# Tuning a nanobody against ribosomal protein bL21

Our target is the bacterial large ribosomal subunit protein bL21.

Here is its sequence: MYAVIKTGGKQYVVEPGQVLKVEKLNLPEGSSVEFEALMVRDDNGVKVGEEAKGVKVKATVVRHGKGKKIIVFKYKAKKHYQRKYGHRQHFTELQINEIVS

And here is our starting nanobody, numbered straight along the chain: EVQLVESGGGLVQPGGSLRLSCAASGRTSSINYEAWYRQAPGKGRELVAGINREGTRVYADSVKGRFTISRDNAKNTLYLQMNSLRPEDTAVYYCAATTRPDGDWLNLLNGDFDYWGQGTLVTVSS

Structure prediction before any mutation:
Amino acid sequence: MYAVIKTGGKQYVVEPGQVLKVEKLNLPEGSSVEFEALMVRDDNGVKVGEEAKGVKVKATVVRHGKGKKIIVFKYKAKKHYQRKYGHRQHFTELQINEIVS
Amino acid sequence: EVQLVESGGGLVQPGGSLRLSCAASGRTSSINYEAWYRQAPGKGRELVAGINREGTRVYADSVKGRFTISRDNAKNTLYLQMNSLRPEDTAVYYCAATTRPDGDWLNLLNGDFDYWGQGTLVTVSS
């Protein structure tokens, strides 16, 4: 059984028991969070749109962190890259507890 | 430029249920976060539940599993369904909204919201 959720403008495929990283949610560790399901797949098939309405995904905030610094370079001849500065993606790690109808 | 009006408070027995409503008017398309807060006599105001534009919901530990926050976008109305009510749920309940950017839940935690309703009293008593 799995569902698709949207948070921070991105979509994620989730299933009960999973731990995943999402766009940062500025909530304390231990916070209870509940997402709308965009799609749900179970033993009876797939539900989307109106059929998935009312299905919720319950999760707990585990921790927050930053991804690795990514340095972007612009390239030209011997000096073929520009680049400039680091970019770090802030994330929140979630424990997916259950998918509830 | 957003006005919030709570309704649905009242007296209810322990174990009972009640649904609070918060009608929003004005420039509601700018709202990014909405929440319910409550203030019991002699206590500070505390978060009960919050919801953002994407439908992500958060709940205080004391109400988790008993209360449900929801929103009807067509009616511009925020709801709080309260089940299995206890005497300690007795409080004035406030609806709040902010236009600050989505993805910053810090406003929720600090109670730092731009718009507040007048409050509705919920009394849970035998």

Every structure and binding effect we discuss comes from computation, and none has been measured.

## Step 1: G55K+T56Y

After G55K+T56Y, the binder is predicted to bind more loosely. Both swaps sit in its CDR2 loop, where G55 grazes the target's E34 and E36, and T56 rests against the target's F35. With lysine and tyrosine there, the binder has no reliable modelled placement. The added bulk may crowd this target strand, but we can't tell which swap is responsible. The start remains our working design.

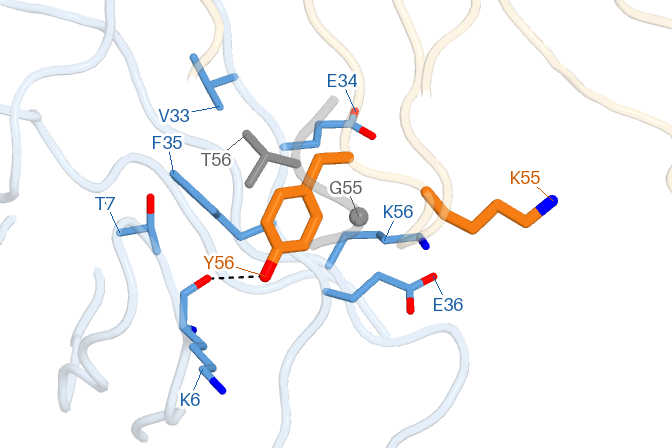
Here are G55K+T56Y, old side chains in gray and new in orange, with target residues including E34, F35 and E36 in blue. Only one of the repeated predictions is pictured each time, with dashes for its possible hydrogen bonds; the discussion ignores those that don't recur across predictions.

## Step 2: G55S

With G55S included, the binder is predicted to outbind the working design by a wide margin. Where glycine only brushes the target, serine leans on the target's E36 and hydrogen-bonds to it. Elsewhere, binder D104 settles against target N26, while binder R57 loses its salt bridge to E36. The benefit plausibly comes from giving position 55 a side chain that can meet E36. We carry G55S forward.

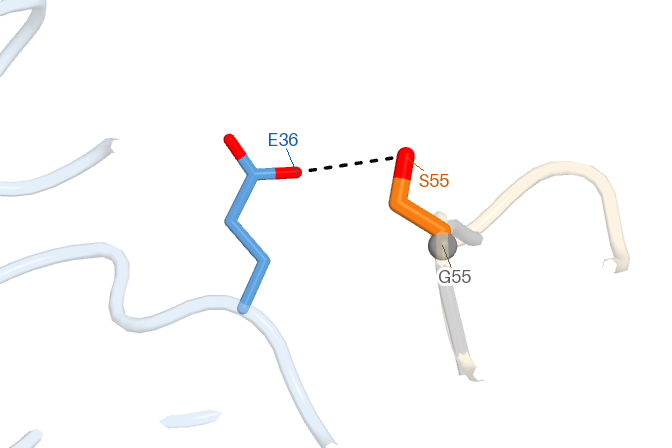
We see G55S beside the target's E36.

## Step 3: S55G+W105F

Built from the working design, the S55G+W105F variant is predicted to be much the weaker binder. It removes the serine that meets target E36, and shrinks the CDR3 tryptophan lying across the target's L25, N26 and L27. No dependable pose emerges. Undoing the previous gain presumably hurts, so we can't say what the smaller ring costs by itself. We keep S55 and W105.

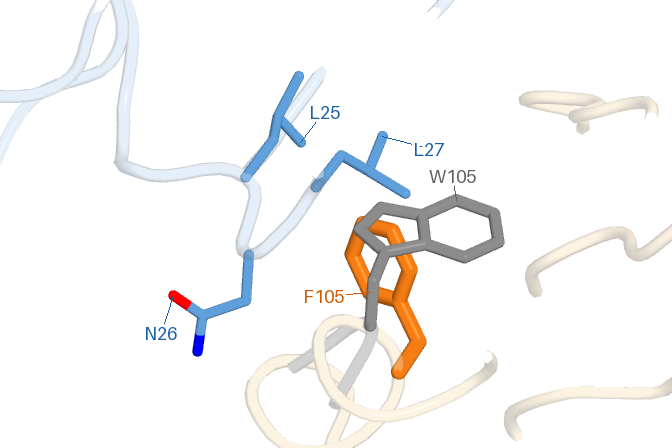
W105F is laid onto the earlier design's pose, next to target L25, N26 and L27.

## Step 4: L106G+N110K

Our next entry is L106G+N110K, a predicted improvement on the working design. In CDR3, L106 hardly reaches the target's N26, whereas G106 makes a backbone-to-backbone hydrogen bond with it. Binder position 110 has no lasting target contact as either asparagine or lysine. Glycine's flexibility may let the backbone approach N26, though the swaps arrive together and neither can claim the credit. Both go forward.

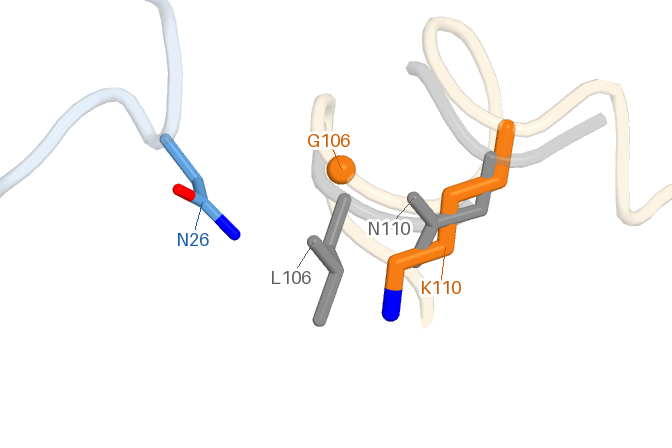
L106G+N110K appear with the target's N26.

## Step 5: G106Y

The binder with G106Y comes out as a weaker predicted hit than the working design. Tyrosine only skims the target's N26, and the backbone hydrogen bond disappears, as does the bond from binder D104 to N26. Leucine also makes little contact from here, which suggests that a large side chain keeps this loop from settling against the target. G106 stays.

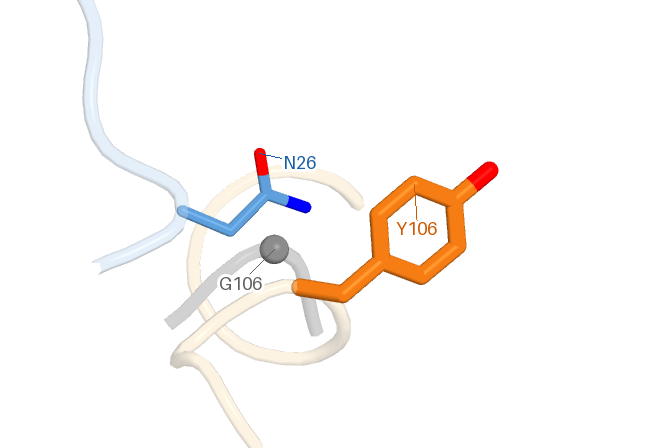
This view shows G106Y near target N26.

## Step 6: T56Y

Once T56Y is introduced, the binder is expected to become far weaker. Threonine sits against the target's F35, but with tyrosine we get no trustworthy arrangement of the complex. This time the swap stands alone, so we can attribute the loss to it. A reasonable reading is that the space suits a compact side chain and cannot accommodate an aromatic ring. We keep T56.

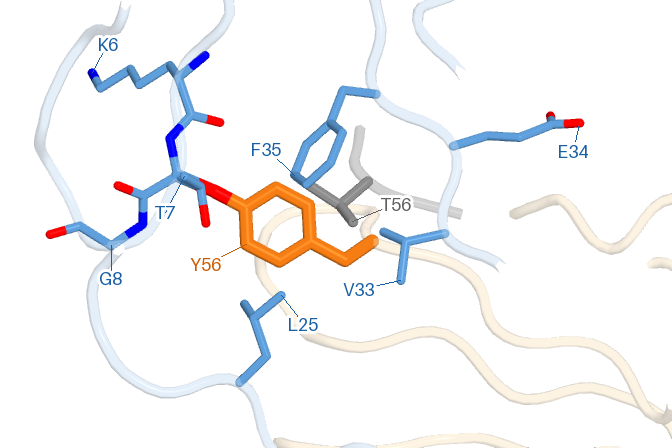
T56Y is shown among target residues including T7, V33, E34 and F35.

## Step 7: F113M

After F113M, the binder is predicted to bind tighter. Neither phenylalanine nor methionine keeps a steady hold on the target from this CDR3 position, so the contacts don't explain the gain. Trading a rigid ring for a flexible chain might alter how the loop sits, but that is speculation. M113 joins the working design.

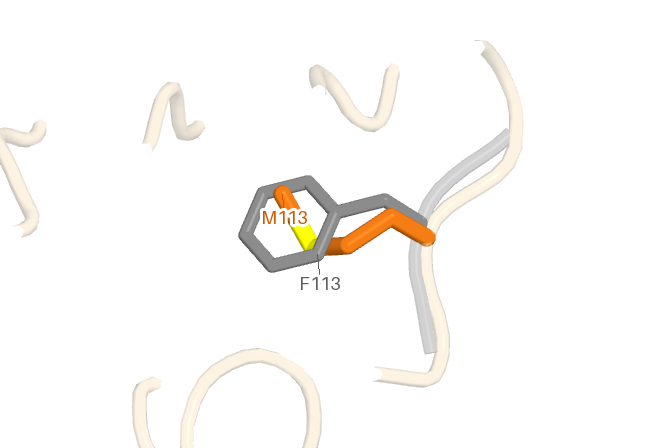
Here is F113M, with no target residue near enough to draw.

## Step 8: R57W

As long as it carries R57W, the binder is predicted to underperform the working design. In CDR2, R57 makes a backbone hydrogen bond with target E34, while its positive charge lies close to that of target K56. Tryptophan keeps the bond and spreads over the target's E34, F35, E36 and K56. Binder S55 also gains a backbone bond to E36, and binder Y59 meets E34.

So we have more contact and a poorer outcome, which these interactions leave unexplained. R57 stays.

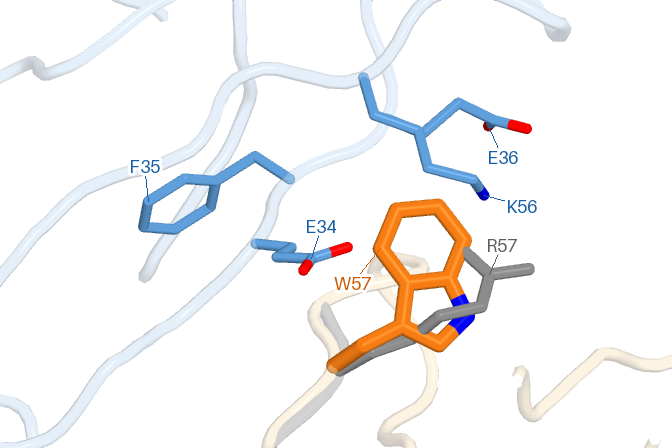
We see R57W with target E34, F35, E36 and K56.

## Step 9: S55R

The S55R variant is computed to be neither stronger nor weaker than the working design. By now, the modelled S55 rests on target E36 without its earlier hydrogen bond, and arginine rests there too. You might expect a positive charge beside glutamate to help, but no salt bridge appears. Simple contact with E36 may be enough, and we stay with serine.

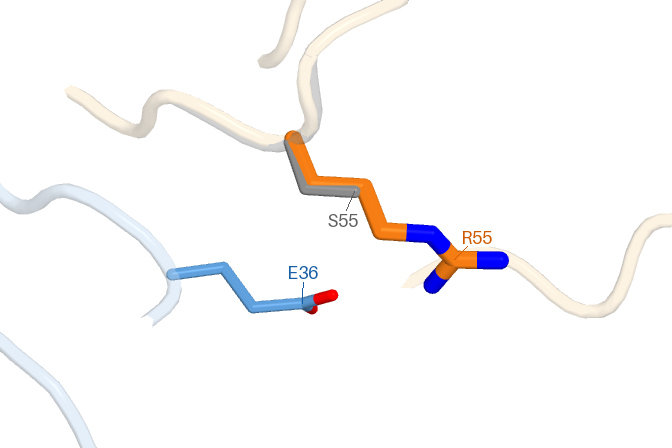
S55R is drawn beside target E36.

## Step 10: S55N

For S55N, the prediction is essentially no change from the working design. Asparagine keeps the contact with target E36 and adds a hydrogen bond, to no evident benefit. Serine, arginine and asparagine fare alike, so having a side chain against E36 seems to matter more than that bond. We keep S55.

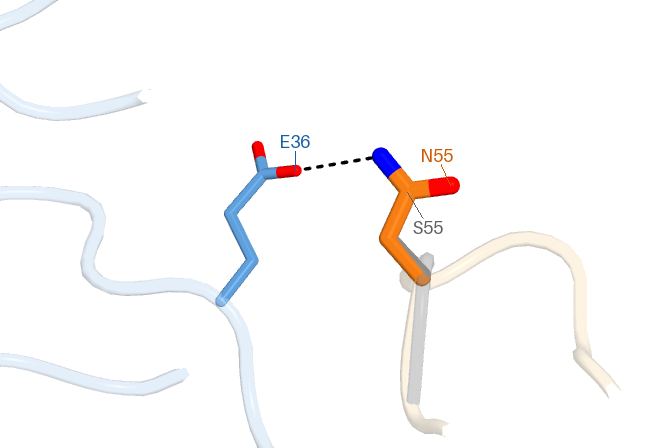
This close-up shows S55N and the target's E36.

## Step 11: E54D

With E54D, we have a far weaker predicted hit than the working design. E54, in CDR2, lies against the target's K6 and T7 and hydrogen-bonds to the backbone of its G8 and G9. Aspartate retains only the K6 contact. Binder S55 gains a hydrogen bond to target E36 and binder Y59 touches target E34, but these don't compensate.

The charge is unchanged and the side chain is one carbon shorter, which points to reach as the problem. E54 stays.

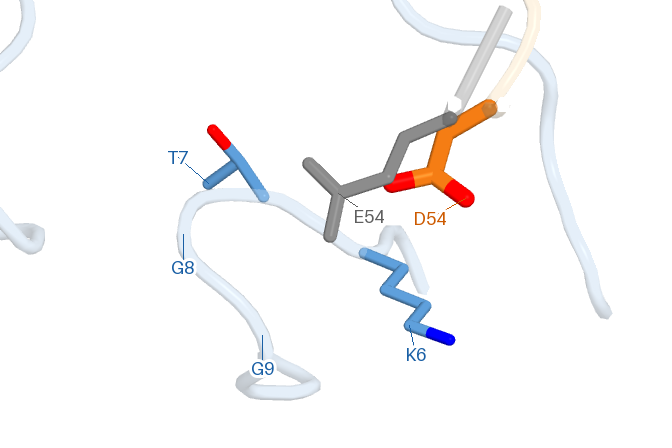
E54D appears with target K6, T7, G8 and G9.

## Step 12: R57L

Once R57L is in place, the modelled binder is neither tighter nor weaker. Leucine preserves the backbone bond with target E34 and lies against both that residue and target K56, while binder Y59 also picks up E34. Removing the positive charge near K56 brings no net gain, so that repulsion is probably mild, or offset by something else arginine offers. We continue with R57.

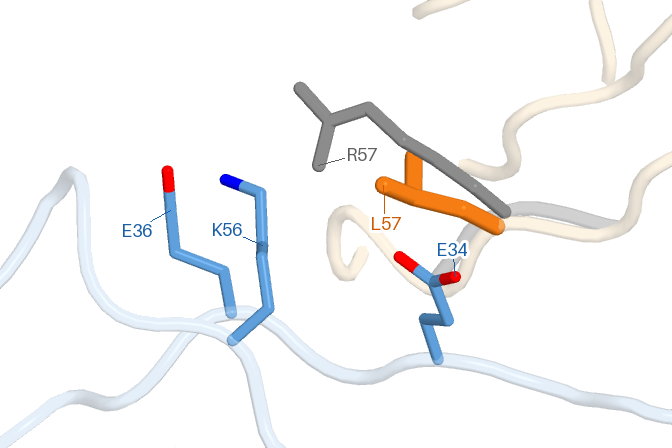
Here is R57L beside target E34, E36 and K56.

## Step 13: T56Q+W105V

After T56Q+W105V, the binder is expected to bind far more loosely. In the working design, T56 meets target F35 and W105 covers target L25 and L27. The variant can't be placed with any confidence. Glutamine is longer than threonine, and valine offers much less nonpolar surface than tryptophan, so either swap could spoil the fit. We take neither forward.

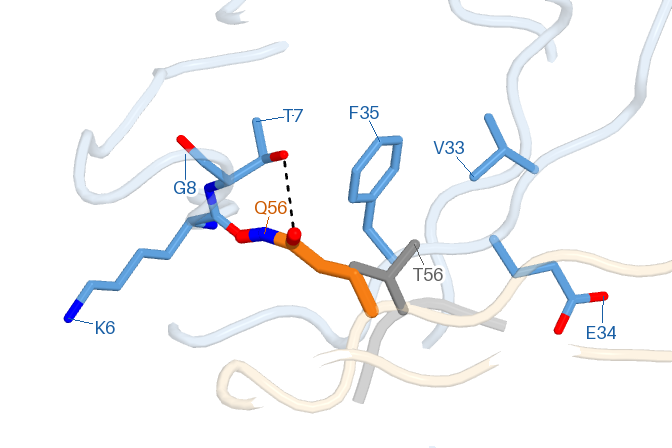
T56Q is shown with target residues including V33, E34 and F35.

## Step 14: E54Y

With E54Y included, the binder is expected to fall well short of the working design. Tyrosine gives up all of glutamate's contacts with target K6 through G9 and merely grazes target E36. Binder Y59 gains contacts with target S32 and E34, including a backbone bond to S32, while the binder's framework residue K64 loses its hydrogen bond to S32.

Taken with aspartate, this suggests that the target's glycine loop favors a carboxylate at just the right distance. We keep E54.

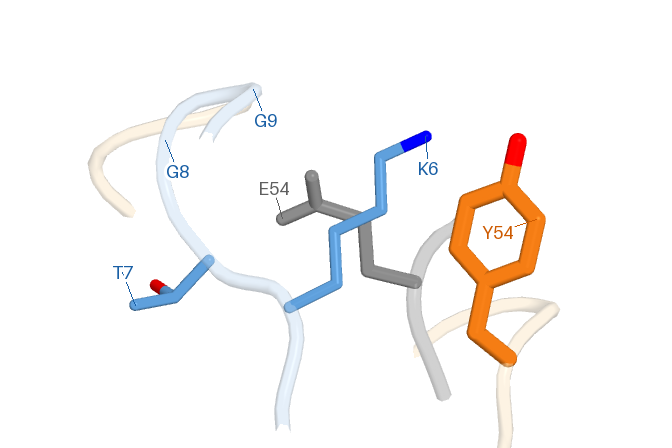
We see E54Y with the target's K6, T7, G8 and G9.

## Step 15: D104Y+L109W

Made from the working design, the D104Y+L109W variant is by far the weaker binder in the prediction. In CDR3, D104 touches and hydrogen-bonds to target N26, which tyrosine scarcely reaches. At binder position 109, tryptophan sits on target L27 and P28, as leucine does. Binder S55 gains a hydrogen bond to target E36, and binder W105 gains contact with N26.

The lost D104 bond is a plausible cause, but we can't separate it from the extra bulk at 109. Both swaps are dropped.

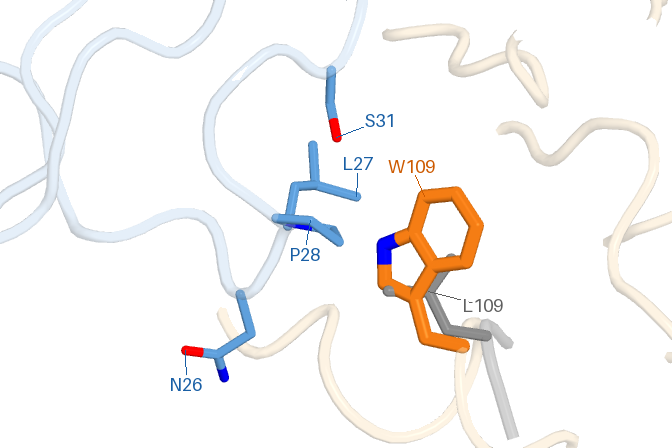
L109W appears near target N26, L27, P28 and S31.

## Step 16: R57D

The entry for R57D is a large predicted regression from the working design. Arginine holds a backbone bond to target E34, whereas aspartate leaves us without a credible pose to inspect. A negative charge might look attractive beside target K56, but the target's E34 and E36 are nearby too. Repulsion from those glutamates could explain why aspartate fares so much worse than neutral leucine. R57 stays.

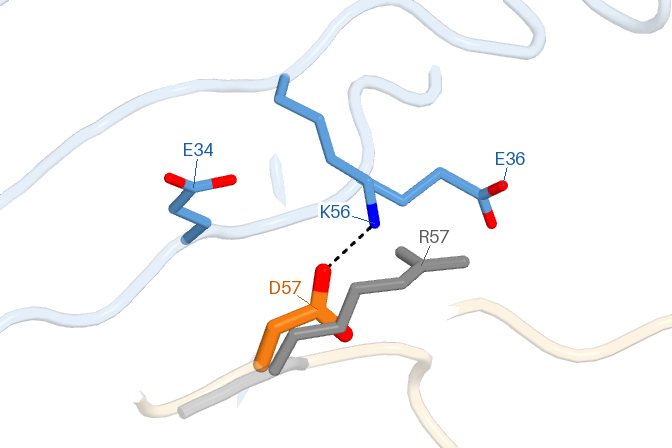
This view places R57D with target E34, E36 and K56.

## Step 17: V58S

The binder with V58S is computed to be a much weaker hit than the working design. V58, in CDR2, nestles against the target's L27 and V33. Serine keeps only L27, and binder E54 also loses its contact with target K6. A small polar group is probably a poor substitute for valine's branched hydrocarbon on this nonpolar patch. We retain V58.

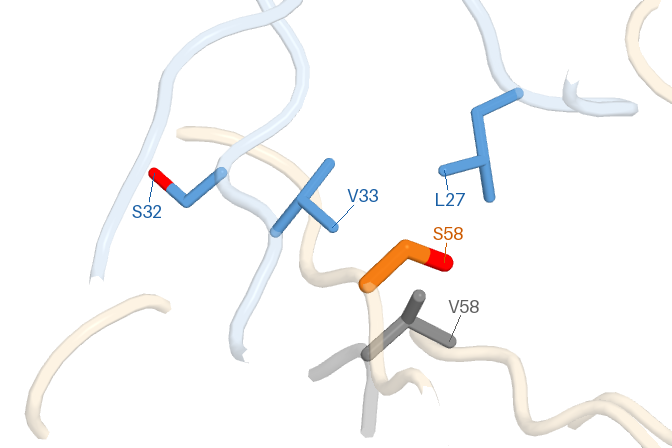
V58S is drawn with target L27, S32 and V33.

## What bL21 wants from a binder

The best design in this series carries G55S+L106G+N110K+F113M, and it is predicted to bind far better than the start, with a confidently modelled interface.

Here is its sequence: EVQLVESGGGLVQPGGSLRLSCAASGRTSSINYEAWYRQAPGKGRELVAGINRESTRVYADSVKGRFTISRDNAKNTLYLQMNSLRPEDTAVYYCAATTRPDGDWGNLLKGDMDYWGQGTLVTVSS

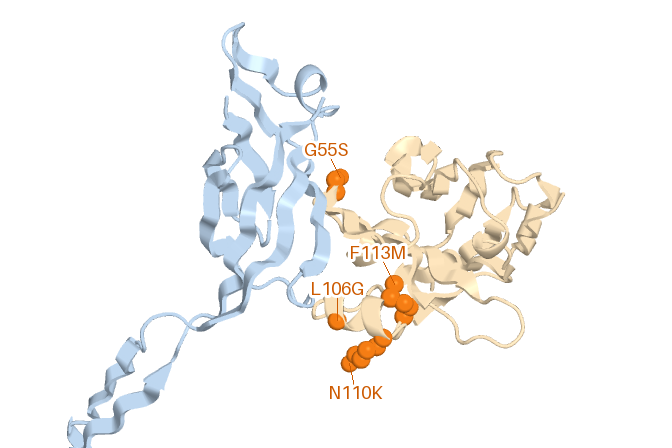
The whole final complex shows the target in pale blue and the binder in pale orange, with side chains that differ from the start as orange spheres.

In CDR2, the predictions favor glutamate at 54, long enough to reach the backbone of target G8 and G9. They favor a side chain at 55 against target E36, where serine, asparagine and arginine serve about equally, a compact threonine at 56 against target F35, and nonpolar valine at 58 against target L27 and V33. Binder position 57 bonds to target E34 through its backbone and accepts arginine or leucine. The framework's K64 adds a hydrogen bond to target S32, though no swap tests it.

In CDR3, they favor D104 and a flexible G106, both bonded to target N26, with hydrophobic W105 and L109 covering target L25, L27 and P28. Our evidence for 104, 105 and 109 comes only from paired swaps. The binder's M113 helps for reasons we can't see, and the separate effect of its K110 is unknown.

Finally, the predictions steer us away from aspartate or tyrosine at binder position 54, glycine at 55, tyrosine at 56 or 106, aspartate or tryptophan at 57, and serine at 58.